The starting design is a nanobody that sits against the edge of a β-sheet in an FHA domain-containing protein from Apatococcus. All structures and outcomes described here are model predictions, not laboratory measurements.

Target: MVQCQEPKKTRVADSLVLEVLEGPCAGASLSKNSHWLPIGRTARSKFQIKDPSISEQHAELCWTGCNWELQDLDSTCGTYVNGARLTARVTFNLKDGDLIRFGADTVAKAEIVPIPTELVTVEQYLQAECCRLVQQLKGSAELHASQLRKKWSQERSQIVNS

Starting binder: QVQLVESGGGVVQTGDSLMLSCTVSGHTDGIRIMGWFRQTPRKQREFVAAIRGIGDKEIYGNSVKGRFTVSRDNAKNMVYLRMNSLKPEDTAVYFCAVNVGDFVFYYDAESYNYWGQGTQVTVSS

Predicted complex (target, then binder):
């Protein structure tokens, strides 16, 4: 009998650093080896940023298996990426070089460095590729649903106005 | 624990170049930032330069930007400071330092966990 069971593997994530460019903590560099990084003003957050305009539970970063996602946790002053305010509780696909504003004053640059290829097993590579394909399919389905919604709205508008 | 040993200090003339080396040994796996500070007798330690392990990002103090270059060699566990266009104002004891924590202010000496003994650089007129 061939035994093919393997021990549960730790997820491997790209390295993520937040470089604080503006605000009370300007000049700080934040990184932590974790797949879940809550961001907030208090020490309960793994990424603590001591800025009064930042909520205690402001935002969070999560590794999905293939990318980092940022989510605003219904913060008082909001979370902005490249100047655009994030919708609360909706995930945003974060990319290397993105500028994030937390609250009124803190601006950080996301720096995402891929895991070196020599440290990634074939299985980990395939899991990441599956993750990317799932994200692509999800995105395509959401786009299609949006297009159907617009078409429905247009058809209803024509009926009402005729 | 992490041990740091600087080398390459000495006496040079204004306009000369000099390269400092820092050998890093011990438990190096957790090192996030490798930096250089300098100190004259009557001043606090001044930040000179640092290199962040993730992405090899280089950070420079304003007084040395454009003249000094920080670099590293992971295979040899070495960090370097190349100092060009030296001025008498660069005369100081130069210290190598590393950070192993999750949070660092690059320019703040208190963010660095381990320090070398220092090496003297003297720049004559």
């Amino acid at each position: 009998m061939v035994q093919c069971q393997e021990p549960k593997k730790t997820r491997v994530a790209d390295s993520l650093v937040l470089e604080v460019l503006e605000g009370p903590c300007a000049g700080a560099s934040l990184s932590k080896n974790s797949h879940w990084l809550p961001i907030g003003r208090t020490a309960r957050s793994k990424f603590q940023i001591k800025d009064p305009s930042i909520s205690e539970q402001h935002a969070e970063l999560c590794w999905t298996g293939c990318n980092w996602e940022l989510q605003d946790l219904d913060s008082t002053c909001g979370t902005y990426v490249n100047g655009a305010r994030l919708t609360a509780r909706v995930t945003f696909n974060l990319k290397d070089g993105d500028l994030i504003r937390f609250g009124a004053d803190t601006v950080a640059k996301a720096e995402i460095v891929p895991i070196p290829t020599e440290l990634v097993t074939v299985e980990q590579y395939l899991q990441a590729e599956c993750c990317r394909l799932v994200q692509q399919l999800k995105g395509s389905a959401e786009l299609h649903a949006s297009q159907l919604r617009k078409k429905w709205s247009q058809e209803r508008s024509q009926i009402v106005n005729s | 624990q992490v041990q740091l040993v600087e080398s390459g200090g000495g006496v040079v003339q204004t306009g000369d170049s000099l390269m400092l080396s820092c050998t890093v040994s011990g438990h190096t796996d957790g090192i996030r930032i490798m930096g250089w500070f300098r100190q004259t007798p009557r001043k606090q330690r001044e930040f000179v330069a640092a290199i962040r392990g993730i992405g090899d990002k280089e950070i420079y103090g304003n007084s040395v930007k454009g003249r000094f270059t920080v670099s590293r060699d992971n295979a040899k566990n070495m960090v370097y400071l190349r100092m060009n266009s030296l001025k008498p104002e660069d005369t100081a004891v130069y210290f190598c330092a590393v950070n192993v924590g999750d949070f660092v202010f690059y320019y703040d000496a208190e963010s660095y966990n381990y320090w070398g003994q220092g090496t003297q650089v003297t720049v004559s007129s």

Residues are numbered sequentially along each chain, not by an antibody scheme. In the binder's CDR3, Asp102 and Val104 pair backbone to backbone with target Ser31 and Ser29, while Phe103, Phe105, Tyr106 and Tyr107 lie along the same stretch. In CDR2, Arg52 and Lys57 meet the acidic patch of target Glu19 and Glu111, beside the nonpolar Ile54. Arg32 of CDR1 hydrogen-bonds to target Ser29 and Ser31. Each mutant is made from the best design so far, called the template, and compared with it.

The Gly55Ala mutant is predicted to be far less able to bind. The CDR2 glycine only grazes target Val113, yet one added methyl group leaves no reliable binding arrangement. The loop may need a backbone shape that only glycine adopts easily.

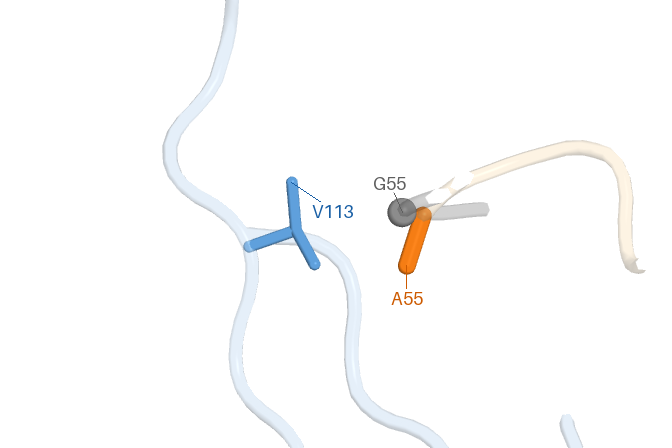
Gly55Ala overlaid on the template's pose near target Val113, with the old side chain gray, the new one orange and target residues blue. In every panel, a dashed line is a polar contact in that particular model; only those that persist from model to model count as bonds in the text.

Gly55Tyr also makes the binder far inferior to the template in predicted binding. With a ring in place of glycine, the binder again finds no convincing seat. Since small and large replacements fare alike, losing glycine itself is the likelier cause.

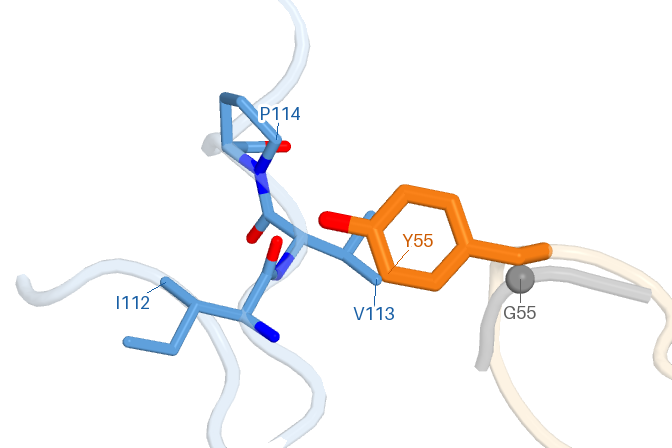
Gly55Tyr overlaid on the template's pose beside target Ile112, Val113 and Pro114.

The modelled effect of Phe105Glu is strongly negative. The CDR3 phenylalanine covers target Cys25, Gly27 and Ala28, whereas the glutamate mutant cannot be placed with confidence. A carboxylate is probably a poor partner for this loop's backbone oxygens.

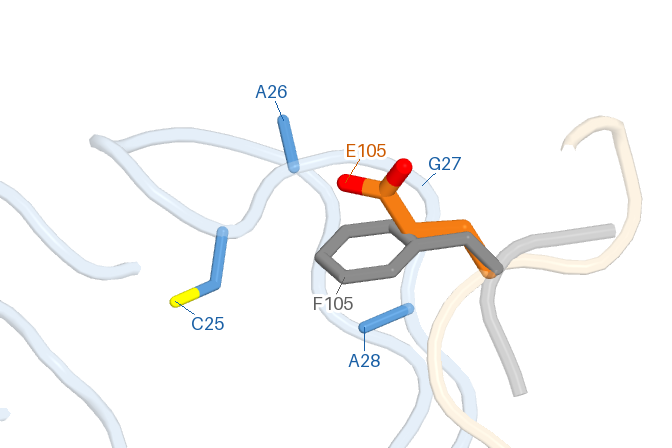
Phe105Glu overlaid on the template's pose at target Cys25 to Ala28.

The Phe105Gln mutant is expected to bind better, and becomes the template. Glutamine gives up the ring's contacts with target Cys25 and Gly27, but stays against Ala28 and hydrogen-bonds to its backbone. It resembles glutamate in shape but is neutral and can donate a hydrogen bond, which plausibly separates the two results.

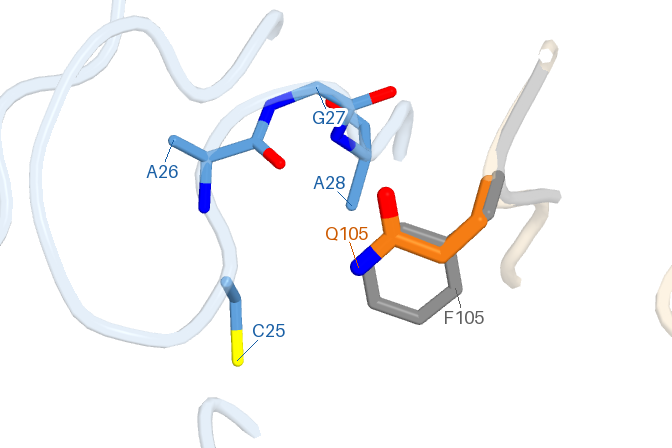
Phe105Gln beside target Cys25 to Ala28.

Together, Ile54Trp, Asp102Tyr and Tyr106Trp make predicted binding far inferior. Ile54 rests on target Ser15, Val17 and Val113, Asp102 forms a salt bridge with Lys32, and Tyr106 hydrogen-bonds to Glu19 and Ser29. No dependable complex emerges with three larger side chains, perhaps through crowding, though none can be blamed individually.

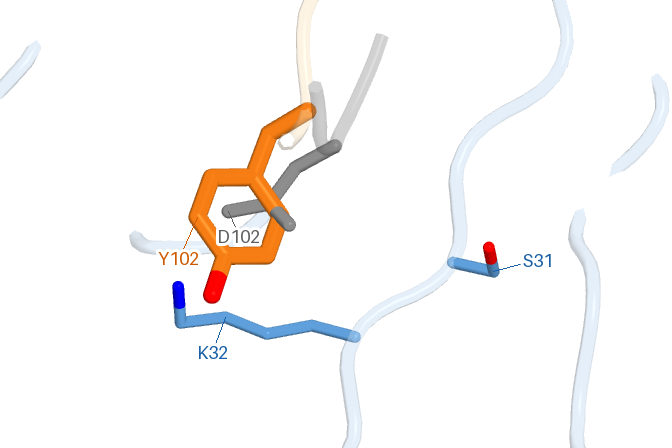
Asp102Tyr overlaid on the template's pose near target Ser31 and Lys32.

The computed effect of Asp102Ser is positive, and the change is kept. Serine retains the backbone bond to target Ser31 and the contact with Lys32, but loses the salt bridge. An exposed ion pair may barely repay the cost of stripping water from its charges, so a small neutral residue could serve better.

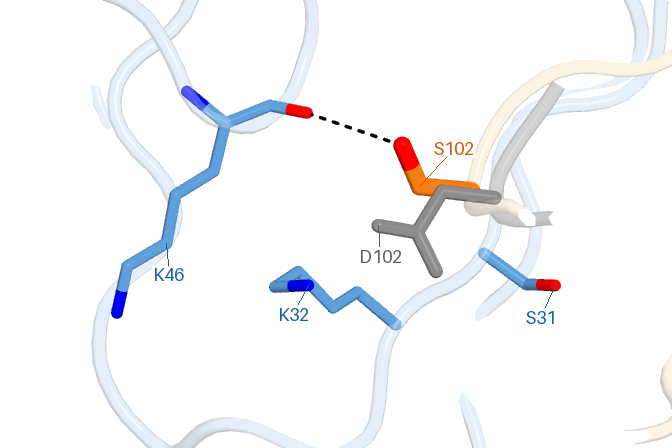
Asp102Ser with target Ser31, Lys32 and Lys46.

The mutant combining Arg32Gln, Val104Tyr and Gln105Arg is predicted to bind far better, and becomes the template. Gln32 keeps the hydrogen bond to target Ser31 but no longer presses on Lys32, possibly easing repulsion between like charges. Tyr104 keeps the backbone pairing with Ser29 and also lies against that residue. Arg105 spans Gly27 and Ala28 and bonds to the backbone of Ala26.

Elsewhere, binder Asp29 gains a backbone hydrogen bond to target Asn33 and binder Ser102 reaches Phe47, while binder Tyr106 loses its bonds to Glu19 and Ser29. The credit belongs to the three changes as a set.

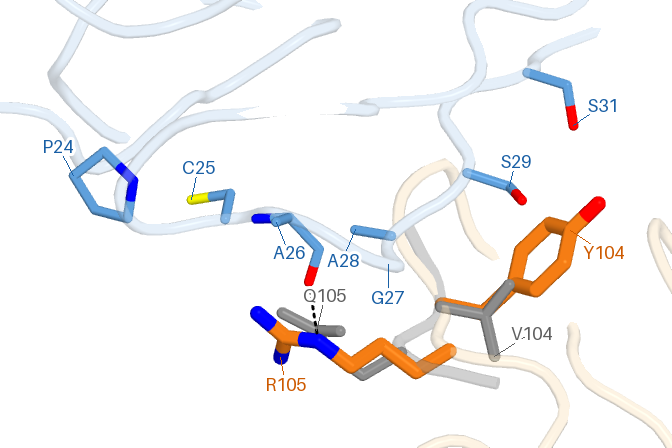
Gln105Arg and Val104Tyr along target Pro24 to Ser29 and Ser31.

Gln32Tyr makes the binder far inferior in modelled binding. The ring lies on target Ser31 and Lys32 and bonds to the backbone of Asn33, but glutamine's hydrogen bond to Ser31 is gone. Binder Asp29 also loses Asn33, and Ser102 loses Phe47. The bulkier residue seems to gain contacts at its neighbours' expense.

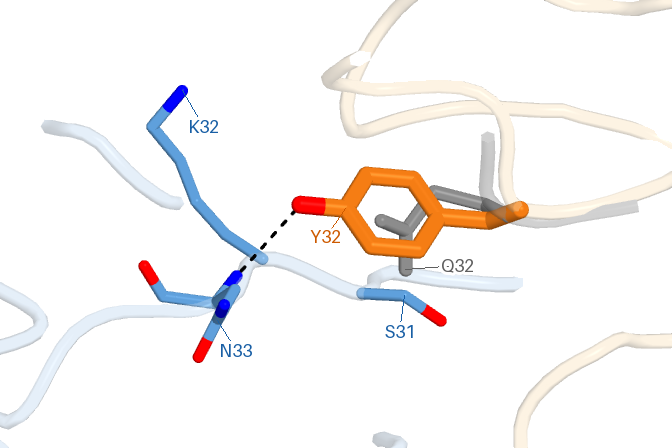
Gln32Tyr with target Ser31, Lys32 and Asn33.

The joint effect of Gly101Asp, Phe103Leu and Tyr104Trp is predicted to be strongly negative. In the template, Gly101 brushes target Ser31, Phe103 lies on Cys25, Ala28 and Leu30, and Tyr104 pairs with Ser29. The mutant has no trustworthy placement. Altering so much of the paired segment may spoil its fit, but the causes cannot be separated.

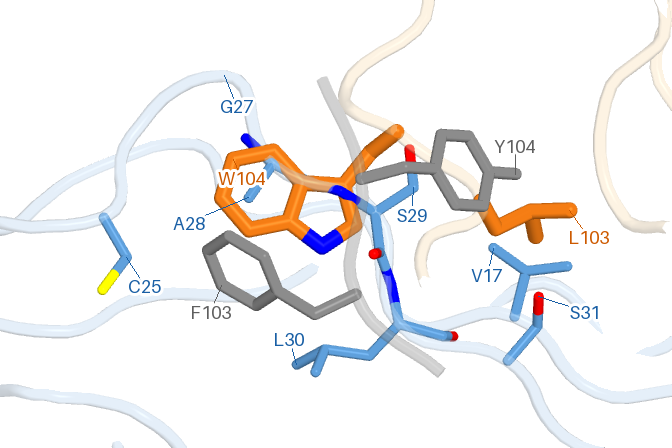
Phe103Leu and Tyr104Trp overlaid on the template's pose near target Val17, Cys25 and Gly27 to Ser31.

The mutant carrying Ile54Val, Gly55Ser and Phe103Gly is expected to be far less able to bind, and docks nowhere convincingly. It trims the side chain on target Val17 and Val113, replaces the sensitive glycine and removes the ring from Leu30. Any of these could contribute.

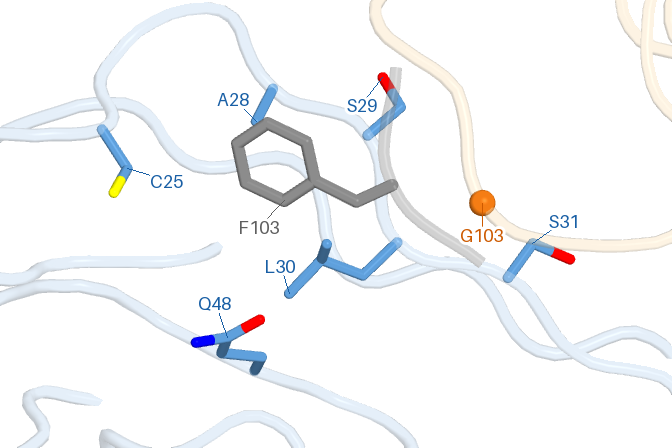
Phe103Gly beside target Cys25, Ala28 to Ser31 and Gln48.

Tyr107Gly makes the binder superior in predicted binding, and is carried forward. This CDR3 tyrosine only skims target Ala26 and Gly27, and glycine makes no lasting contact. The gains lie elsewhere: binder Lys57 forms a salt bridge with Glu19, Tyr106 regains its bond to Glu19, and Tyr104 bonds to Ser31. Removing a little-used ring may let the loop settle more closely.

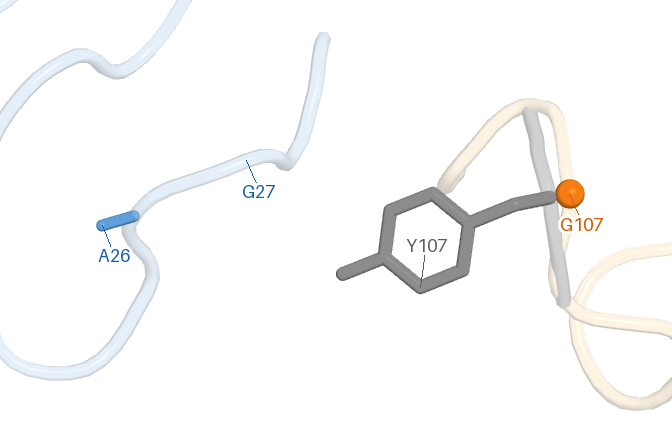
Tyr107Gly near target Ala26 and Gly27.

The computed effect of Ile54Tyr, Lys57Asn and Tyr104Asn together is strongly negative, leaving no credible complex. These changes enlarge the residue on target Val17 and Val113, remove a charge facing Glu19 and take the ring off Ser29. Their individual costs are unknown.

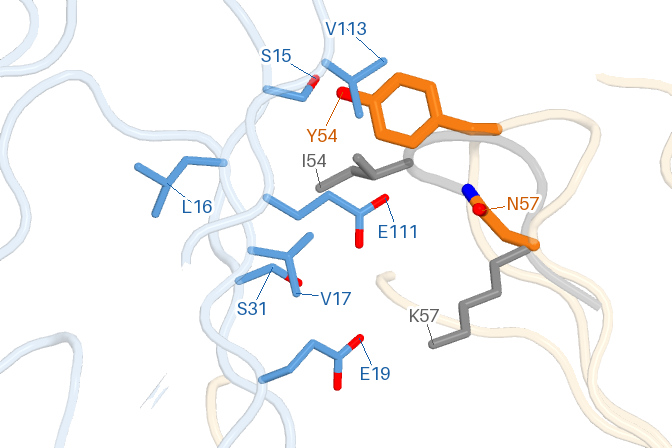
Ile54Tyr and Lys57Asn overlaid on the template's pose near target Ser15 to Val17, Glu19, Glu111 and Val113.

The Tyr104Gln mutant is predicted to be far less able to bind. Tyrosine adds packing on target Ser29 and a hydrogen bond to Ser31 to its backbone pairing, whereas glutamine gives no reliable arrangement. Since valine serves here in earlier templates, the position may need a fairly nonpolar residue that favors an extended strand.

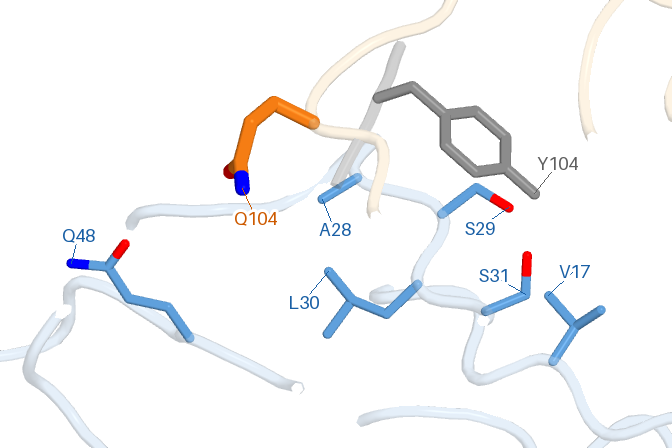
Tyr104Gln with target Val17, Ala28 to Ser31 and Gln48.

Arg105Met makes modelled binding far inferior. Arginine lies across target Gly27 and Ala28, while methionine touches only Ala28. This fits a preference for hydrogen-bond donors beside the loop, although arginine's own backbone bond is not steady in this template, so the contacts explain the drop only partly.

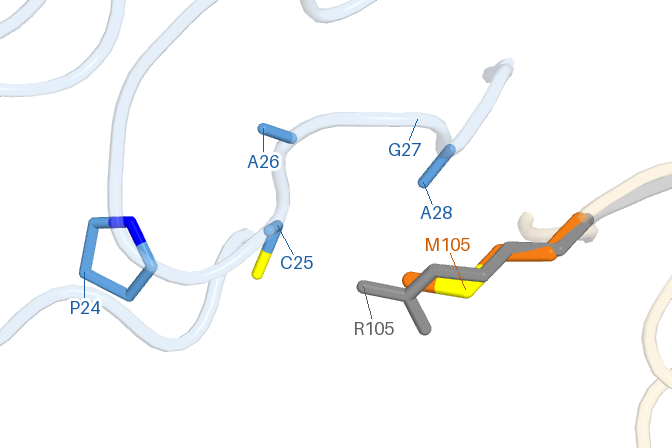
Arg105Met along target Pro24 to Ala28.

The predicted effect of Phe103Ile is negative. Isoleucine keeps target Leu30 and touches Gln48, but loses Cys25 and Ala28. Being hydrophobic is apparently not enough, and the ring's breadth seems needed to cover the patch.

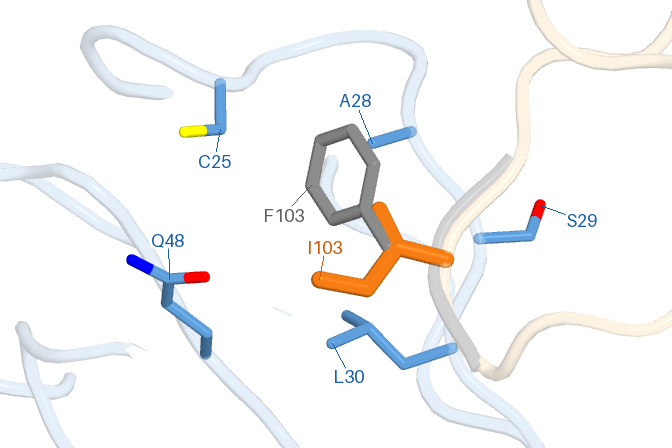
Phe103Ile with target Cys25, Ala28 to Leu30 and Gln48.

The Arg52Gln mutant is expected to be far less able to bind. Arginine rests on target Val17 and forms salt bridges with both Glu19 and Glu111, whereas glutamine hardly reaches Val17 or Glu111. Binder Ile54 slips off Val17 and Val113, and Tyr106 loses Glu19. New bonds from binder Lys57 to Glu111 and Gln32 to the Lys32 backbone do not compensate, suggesting that Arg52 anchors this side of the interface.

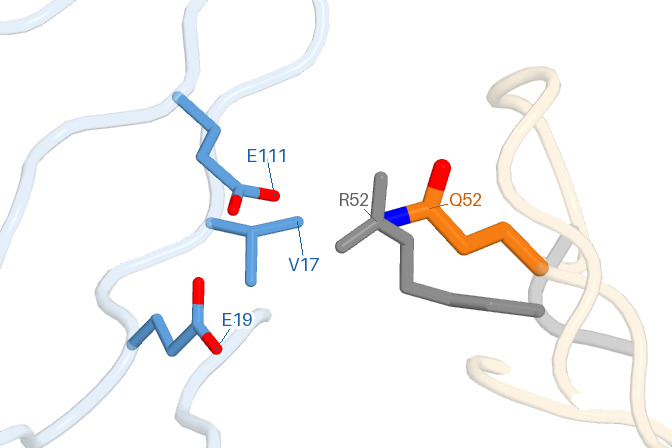
Arg52Gln facing target Val17, Glu19 and Glu111.

Together, Gln32Asn, Ser102Asp and Ala109Glu make predicted binding inferior. Asn32 still bonds to target Ser31 but packs less. Asp102 restores the salt bridge to Lys32, yet lacks serine's contact with Phe47 and bond to the Lys46 backbone. CDR3 position 109 stays off the target. Binder Lys57 gains Glu111, while Asp29 loses Asn33. The result agrees with the earlier preference for Ser102 without isolating it.

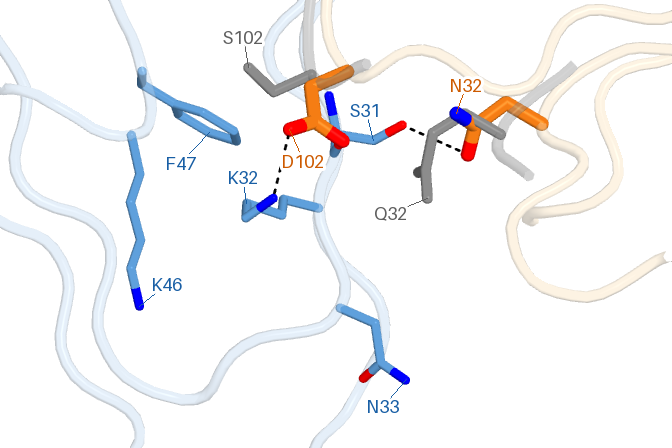
Ser102Asp and Gln32Asn near target Ser31 to Asn33, Lys46 and Phe47.

The modelled effect of Arg52Tyr, Gly55Lys and Tyr104Glu together is strongly negative. The binder adopts a different pose, with Tyr52 on target Val122, Glu104 on Thr121 and Lys55 making no lasting contact. The salt bridges at 52 and the strand pairing at 104 are gone, as might follow from changing three sensitive positions at once.

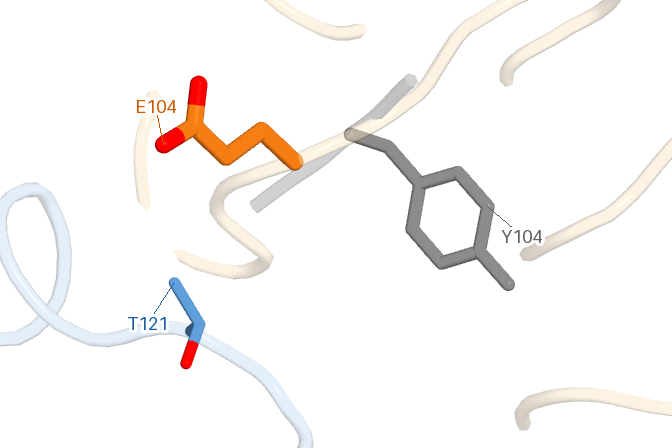
Tyr104Glu near target Thr121, with the template overlaid on the new pose.

The best design is therefore the Tyr107Gly template, which differs from the start by Arg32Gln, Asp102Ser, Val104Tyr, Phe105Arg and Tyr107Gly. It is predicted to bind far better than the starting design, through a confidently modelled interface.

Final binder: QVQLVESGGGVVQTGDSLMLSCTVSGHTDGIQIMGWFRQTPRKQREFVAAIRGIGDKEIYGNSVKGRFTVSRDNAKNMVYLRMNSLKPEDTAVYFCAVNVGSFYRYGDAESYNYWGQGTQVTVSS

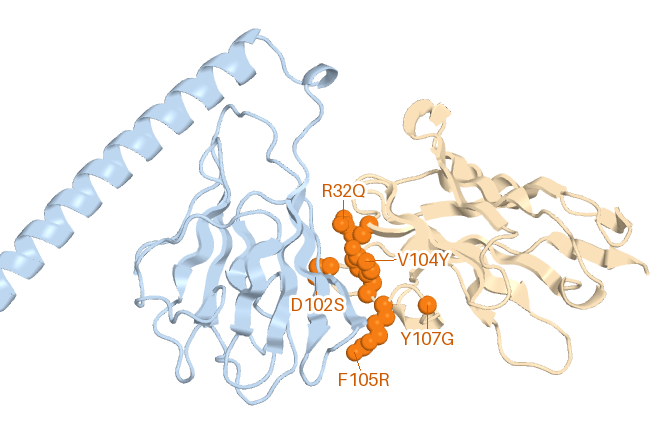
The final complex, with the target pale blue, the binder pale orange and side chains that differ from the start shown as orange spheres.

For this target, the predictions favor a CDR3 that pairs its backbone with Ser29 and Ser31. Along that segment they prefer a small neutral serine at binder position 102, a broad phenylalanine at 103 over target Leu30, and tyrosine at 104. Position 105 suits a hydrogen-bond donor such as arginine or glutamine, Tyr106 bonds to target Glu19 and Ser29, and glycine outperforms tyrosine at 107.

They also favor positive charge against target Glu19 and Glu111, supplied by binder Arg52 with Lys57 alongside. Binder Ile54 covers target Val17 and Val113, though it is never changed alone, and Gln32 offers a modest polar partner for target Ser31. The changes predicted to weaken binding, and so best avoided, include replacing Gly55, removing the charge at 52, exchanging the ring at 103 for isoleucine or at 104 for glutamine, placing glutamate or methionine at 105, and putting tyrosine at 32.